# Designing a minibinder against a bacterial DUF4258 protein

The target is a bacterial protein containing DUF4258, a domain of unknown function. The sequence used may be only one domain of it.

Target sequence: MALVFSGHALKRMIIRNIDPQTVASIIAAGTCIAEYRDDKPFPSRLLSGWDGNRPIHVVAATDIENDLEYIITVYEPETGKWDESFTKRRTL

Starting 93-residue minibinder: MTYEEMKKFLEDLFKALKENGKNLPEEVKDDFLEELKEALAKGTLKEAMADVYEALKDFLSGGGPFSVSKEDYKKISGELEEILKEYMKKYLQ

This is the structural model for those sequences.
Amino acid sequence: MALVFSGHALKRMIIRNIDPQTVASIIAAGTCIAEYRDDKPFPSRLLSGWDGNRPIHVVAATDIENDLEYIITVYEPETGKWDESFTKRRTL
Amino acid sequence: MTYEEMKKFLEDLFKALKENGKNLPEEVKDDFLEELKEALAKGTLKEAMADVYEALKDFLSGGGPFSVSKEDYKKISGELEEILKEYMKKYLQ
Repeated sequence: MALVFSGHALKRMIIRNIDPQTVASIIAAGTCIAEYRDDKPFPSRLLSGWDGNRPIHVVAATDIENDLEYIITVYEPETGKWDESFTKRRTL
Repeated sequence: MTYEEMKKFLEDLFKALKENGKNLPEEVKDDFLEELKEALAKGTLKEAMADVYEALKDFLSGGGPFSVSKEDYKKISGELEEILKEYMKKYLQ
């Protein structure tokens, strides 16, 4: 599986001080917490993982034919919107 | 520019993409919305709105899975630019 970073994702990673290796680790071993099967041109997913004690979410589109993950954006989820594991949204 | 107007700006941009066969997850829109909120607080909202527009264009031209033909790029980027101009004219004087 090859990773391709969008220009937007690279900018957000620099601002948020997130290494490409952290993103790669989350793609390989992170928790898939949402799938967007109807997204076009490719289905996309939301993955959750950690950079030390810092929670990280990765949004990626999967191109199975080319064995490729396209990284759309990377962000640190807000504690107010997510549970302590950062895998389930808080309601309300 | 209010929080609701920032949301509407992003919704219009994402609707234009959707009408051209490009769906992006809601979390991408939420990430852009946070960027706009931060920029409003810093007095850099105009720059952040332009950055969102450029990011969407980069998705369409970057050689990745969202890339489109040269013809479609011109069409779609024109639609996004008109939305940006409309919001800047109406709300950023």

The site on the target spans strand residues such as Y36, V59, Y70 and I72, a helix carrying H8 and R12, and the D38–F42 loop. Binding has not been measured; all structures and outcomes here are computed predictions. Each round makes replacements in the parent, the best binder so far, and is compared with it.

## Round 1: E34D

What does shortening this acidic side chain in the binder's second helix do?

Result: Predicted binding is essentially unchanged, and the parent stays. Either acid sits near target E78, so the pairing of like charges persists.

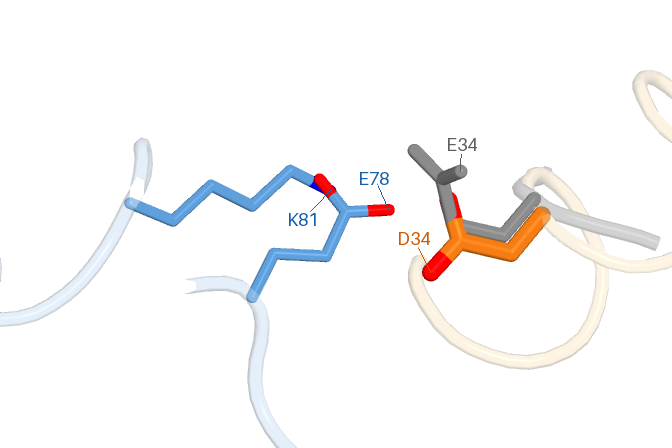
E34D near target E78 and K81, with the old side chain gray, the new one orange and target residues blue. Only one of the repeated predictions is pictured each time, with dashes for its possible hydrogen bonds; a bond that most other predictions lack is treated as absent in the text.

## Round 2: E27D

How does the same replacement fare earlier in that helix?

Result: Predicted binding holds level, so the parent stays. Aspartate keeps the hydrogen bond to target Y36 and the salt bridge to R89, while packing against Y36 instead of L46 and Y75.

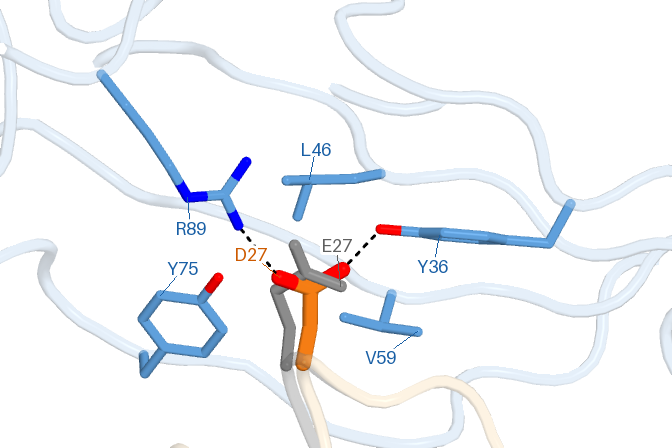
E27D with target Y36, L46, Y75 and R89.

## Round 3: P65L

What happens with leucine in the loop after the binder's third helix?

Result: Predicted binding is stronger, and P65L is carried forward. Proline rests on target F42 and Y70, whereas leucine reaches Y70 and I72, and binder F66 gives up its I72 contact. The longer hydrocarbon side chain probably fits this nonpolar patch better.

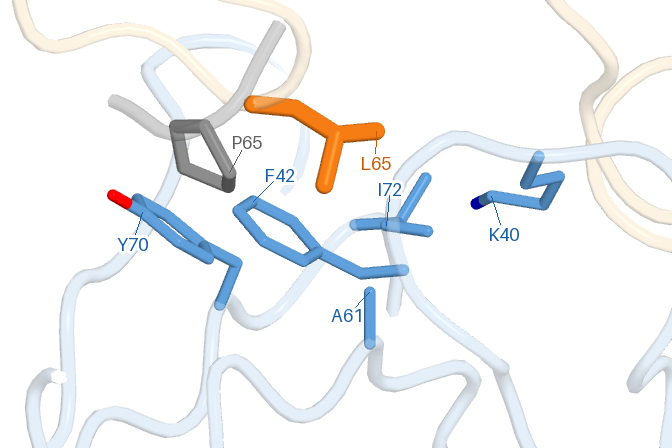
P65L with target F42, Y70 and I72.

## Round 4: A55L

What follows from a larger side chain in the third helix?

Result: Predicted binding is weaker, and alanine stays. Alanine only grazes target H8 in this parent, while leucine presses against it. The added bulk may crowd the histidine.

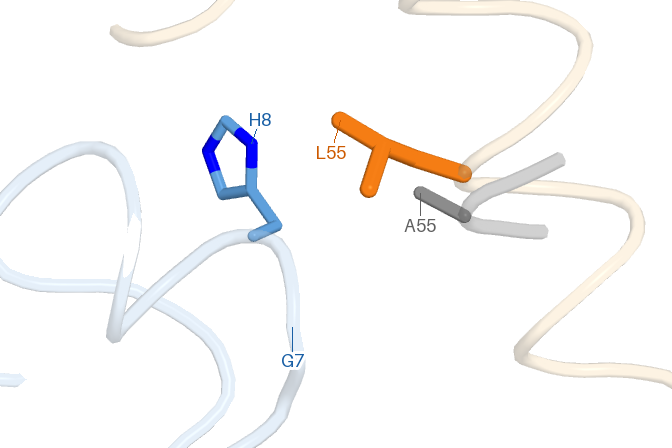
A55L beside target G7 and H8.

## Round 5: N23T

How does threonine compare with asparagine in the loop before the second helix?

Result: There is little difference in predicted binding, and the replacement is set aside. Asparagine lies against target D39. Threonine forms a hydrogen bond with it, without evident gain here.

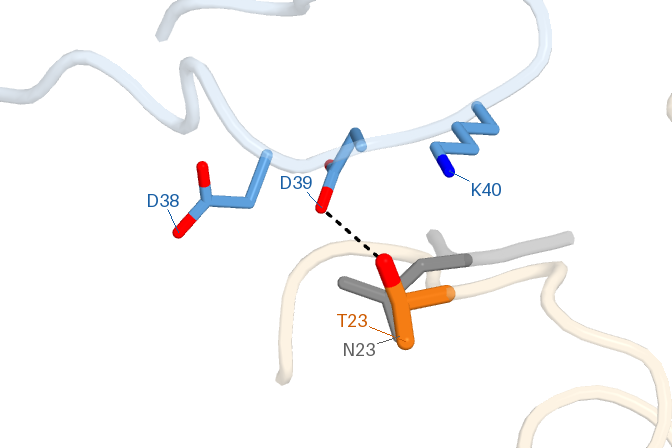
N23T with target D38, D39 and K40.

## Round 6: V28K+F59L

What about lysine in the second helix and leucine in the third?

Result: Predicted binding is far weaker, and the pair is rejected. The model finds no reliable binding arrangement. In the parent, V28 contacts target V59 and I72, and F59 contacts target S6 and I72. Burying a charge at 28 is a plausible cause, though neither replacement is tested alone.

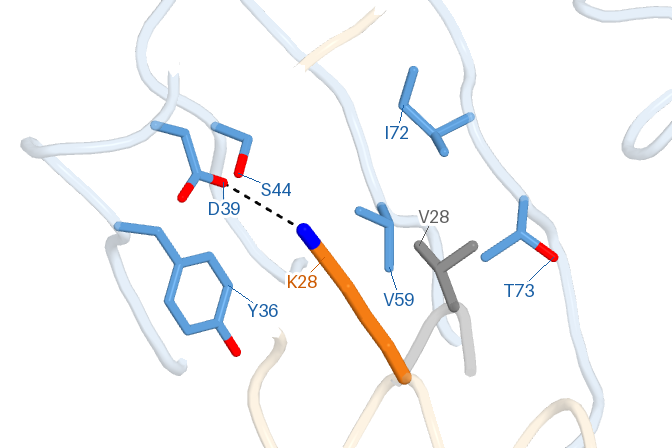
V28K with target Y36, V59 and I72.

## Round 7: D51N+F59R

How does the third helix respond to losing an acid and gaining a base?

Result: The parent stays, as predicted binding becomes much weaker and the placement uncertain. D51N removes the charge that pairs with target K11, while F59R puts a charge where a ring meets target I72. Either could be responsible.

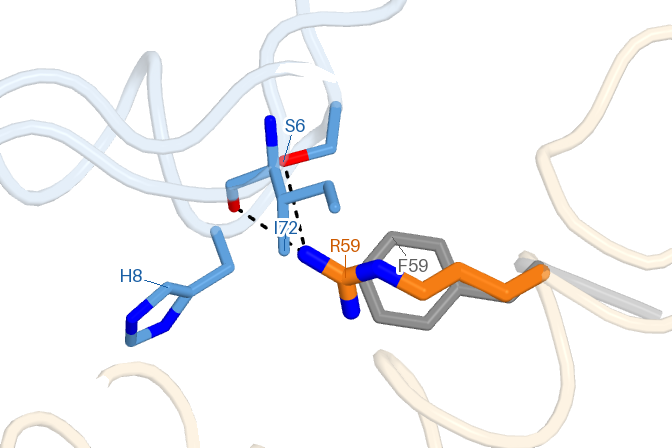
F59R with target S6, H8 and I72.

## Round 8: E35V

What does valine do in place of this second-helix glutamate?

Result: Stronger binding is predicted, and E35V joins the parent. A salt bridge to target K11 gives way to packing against target R12. Arginine's hydrocarbon stem can support a nonpolar neighbor, which may be worth more than an exposed charge pair.

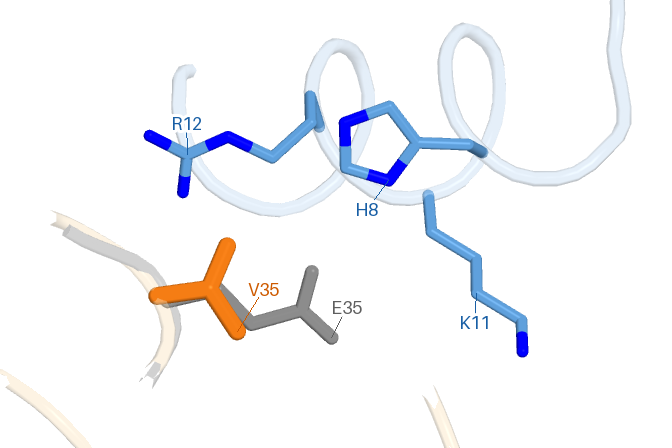
E35V with target H8, K11 and R12.

## Round 9: G21Q+G64M

What comes of giving two loop glycines side chains?

Result: Predicted binding hardly moves, and both glycines stay. Q21 finds no lasting partner. M64 expands a faint contact with target Y70 into packing on V4, L68 and Y70, while binder V28 loses target V59. The new contacts bring no net advantage.

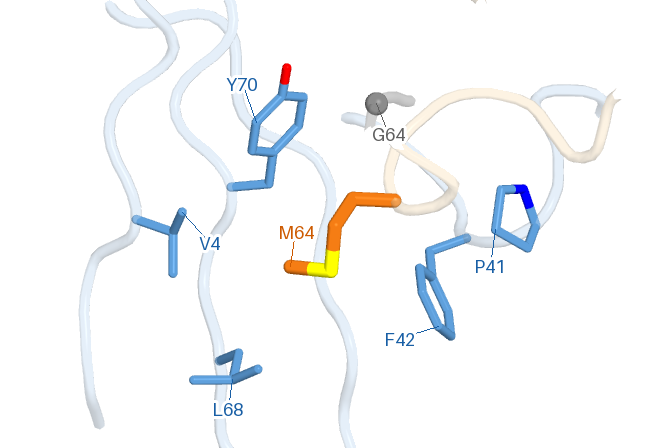
G64M with target V4, L68 and Y70, the old binder overlaid on the new pose.

## Round 10: F66H

How does histidine compare with this loop phenylalanine?

Result: The model predicts weaker binding, so F66 stays. Phenylalanine lies against target K40 and P41, but histidine merely brushes F42, and binder L65 loses target I72. The smaller, more polar ring seems to anchor the loop less well.

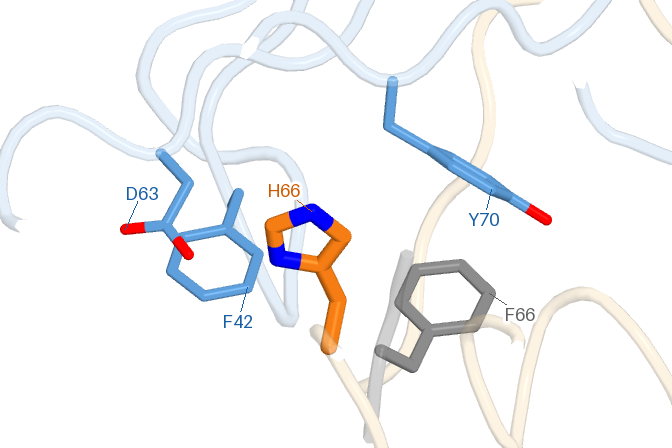
F66H with target F42, D63 and Y70, the old binder overlaid on the new pose.

## Round 11: N23T+E27P

What happens when threonine at 23 comes with proline near the start of the second helix?

Result: Predicted binding grows stronger, and both replacements are kept. T23 hydrogen-bonds to target D39 and the K40 backbone. P27 packs on target Y36 and L46, giving up glutamate's hydrogen bond to Y36 and salt bridge to R89. Proline often suits a helix's first turn. N23T alone was neutral in an earlier parent, so the gain may come from proline or from the combination.

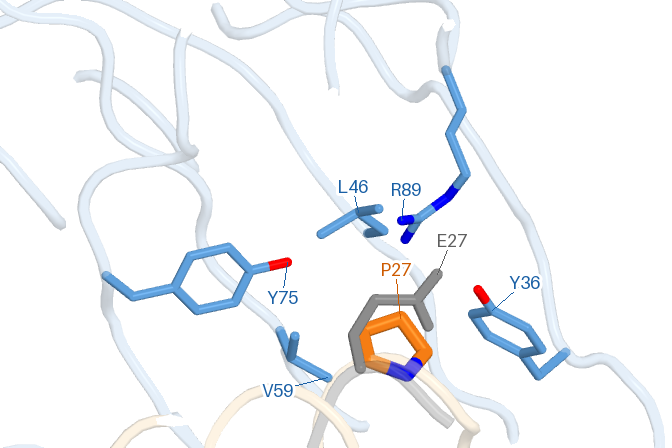
E27P with target Y36, L46, Y75 and R89.

## Round 12: F32R+G64W

What about arginine in the second helix and tryptophan in the later loop?

Result: Far weaker binding is predicted, with no dependable pose, and neither is kept. The parent's F32 rests on target H8, and G64 skims target Y70. Losing the ring at 32 or adding so much bulk at 64 could each disrupt the fit.

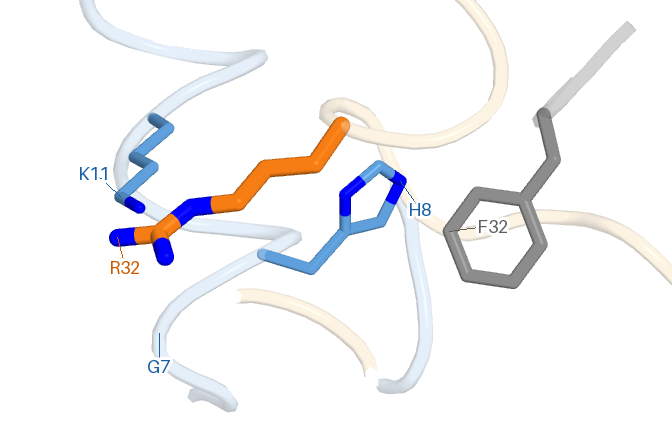
F32R near target G7, H8 and K11, the variant overlaid on the parent's pose.

## Round 13: F59M+E71K

How does methionine in the third helix fare with a charge reversal in the fourth?

Result: The pair gives stronger predicted binding and enters the parent. F59 packs on target S6, Y70 and I72, whereas M59 only grazes I72, and binder L65 gains target F42. Neither residue at binder 71 holds a target contact. These contacts do not readily explain the gain, and neither replacement can be credited alone.

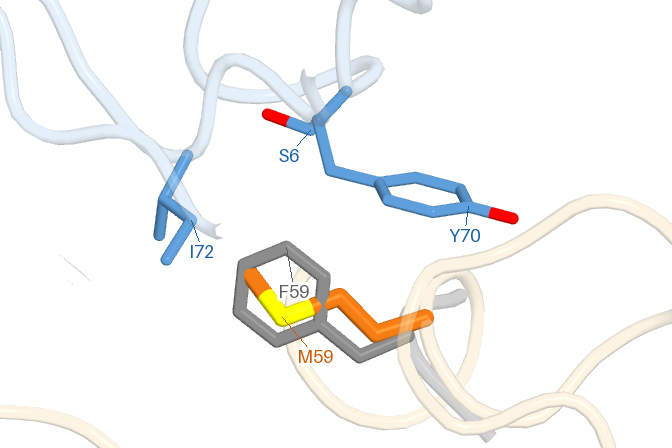
F59M with target S6, Y70 and I72.

## Round 14: F32K+F66Y

What follows when two phenylalanines become lysine and tyrosine?

Result: Predicted binding is much weaker, so both phenylalanines stay. The binder cannot be placed reliably. The replacements alter the groups resting on target H8 and P41, respectively. As in round 12, a charge at 32 is suspect, but it is not isolated.

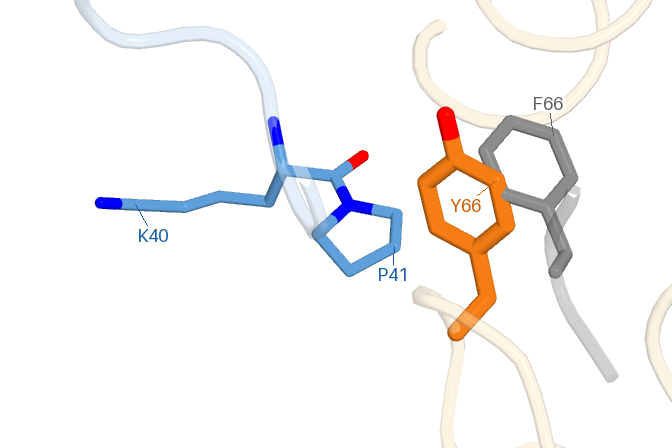
F66Y near target K40 and P41, the variant overlaid on the parent's pose.

## Round 15: K22Y+E38I

What do a loop tyrosine and a second-helix isoleucine do together?

Result: The parent stays, with predicted binding about equal. Like lysine, Y22 only skims target K40, and it also brushes P41. I38 loses glutamate's marginal contact with target R12. Both positions appear peripheral.

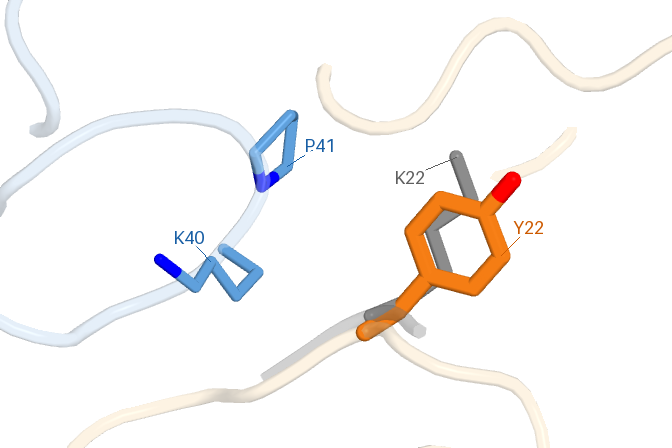
K22Y beside target K40 and P41.

## Round 16: T23R

How does arginine fare at this loop position?

Result: Predicted binding turns far weaker, and threonine stays. Arginine packs on target D39 and K40 and keeps the backbone-to-backbone hydrogen bond with K40, but loses both of threonine's side-chain hydrogen bonds. Despite its opposite charge, it forms no salt bridge with D39.

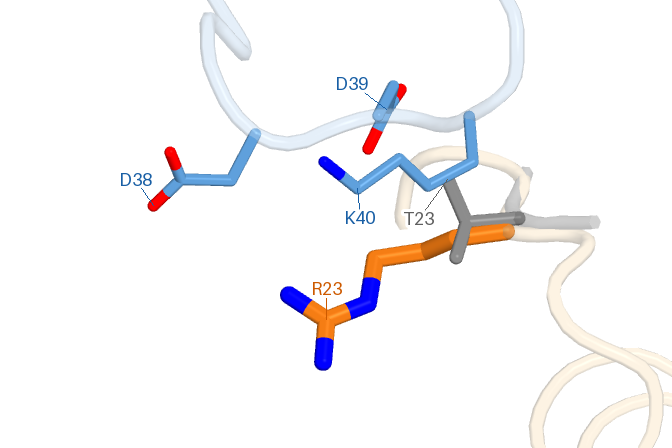
T23R with target D38, D39 and K40.

## Round 17: E38D

What does shortening the binder's E38 do?

Result: No clear change in binding is predicted, and the parent stays. Glutamate's faint contact with target R12 disappears, again suggesting that this position contributes little.

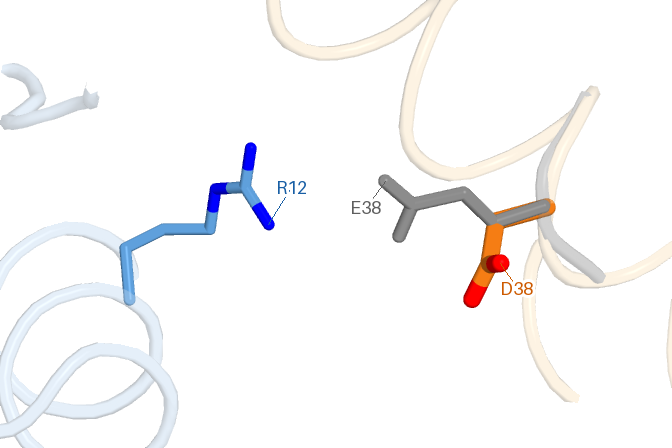
E38D near target R12.

## Round 18: L24K+L65M

What happens when two loop leucines become lysine and methionine?

Result: Much weaker predicted binding rules out the pair, and no trustworthy pose emerges. Both leucines contact target I72, and L65 also covers F42 and Y70. Lysine on this nonpolar surface is the likelier problem, though methionine may contribute.

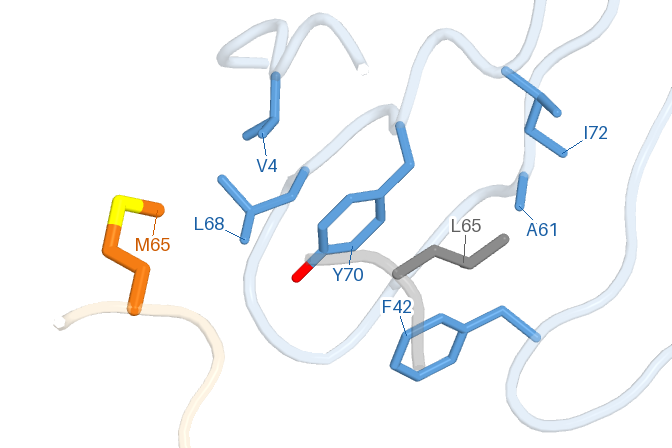
L65M near target F42, Y70 and I72, the variant overlaid on the parent's pose.

## Round 19: T23V

How does valine, similar in shape to threonine, compare?

Result: Binding is predicted to be far weaker, so T23 stays. Valine retains packing on target D39 and the backbone pairing with K40, but has no hydroxyl to hydrogen-bond with either. Together with T23R, this suggests that this parent depends on a short polar side chain here.

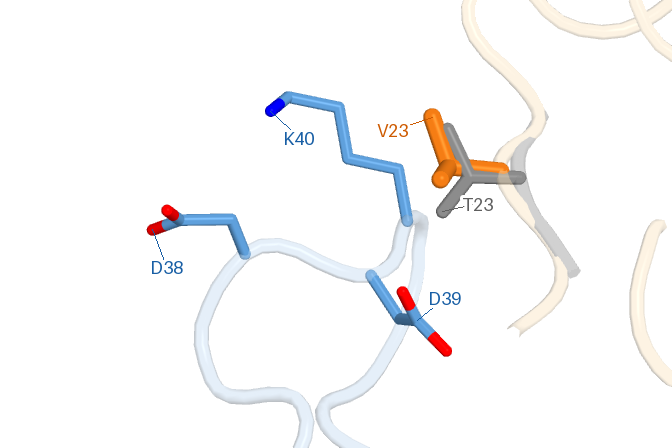
T23V with target D38, D39 and K40.

## The final design

The best design carries N23T+E27P+E35V+F59M+P65L+E71K. Its predicted binding is far stronger than the starting binder's, and its interface is modelled with confidence.

Final sequence: MTYEEMKKFLEDLFKALKENGKTLPEPVKDDFLEVLKEALAKGTLKEAMADVYEALKDMLSGGGLFSVSKKDYKKISGELEEILKEYMKKYLQ

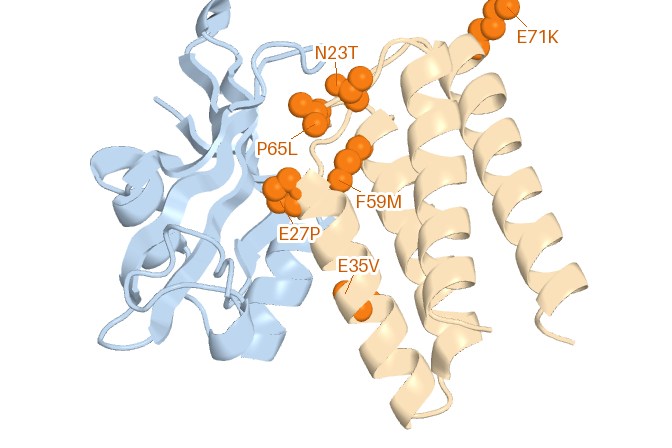
The final complex, with the target pale blue, the binder pale orange and side chains that differ from the start as orange spheres.

## What this target wants

The predictions favor nonpolar side chains over the target's strands: binder L24, V28 and L65 around target I72, and P27 against target Y36 and L46. They also favor phenylalanine at binder 66 against target P41, and valine at 35 against target R12. Binder F32 and a small residue at 55 meet target H8.

Among polar contacts, the predictions favor threonine at binder 23, hydrogen-bonded to target D39 and the K40 backbone. Binder D31, never varied, hydrogen-bonds to target H8 and T73 and pairs with R12.

They disfavor arginine or valine at binder 23, leucine at 55 and histidine at 66. Positive charges at binder 24, 28, 32 and 59 also look risky, although each is tested only alongside another replacement.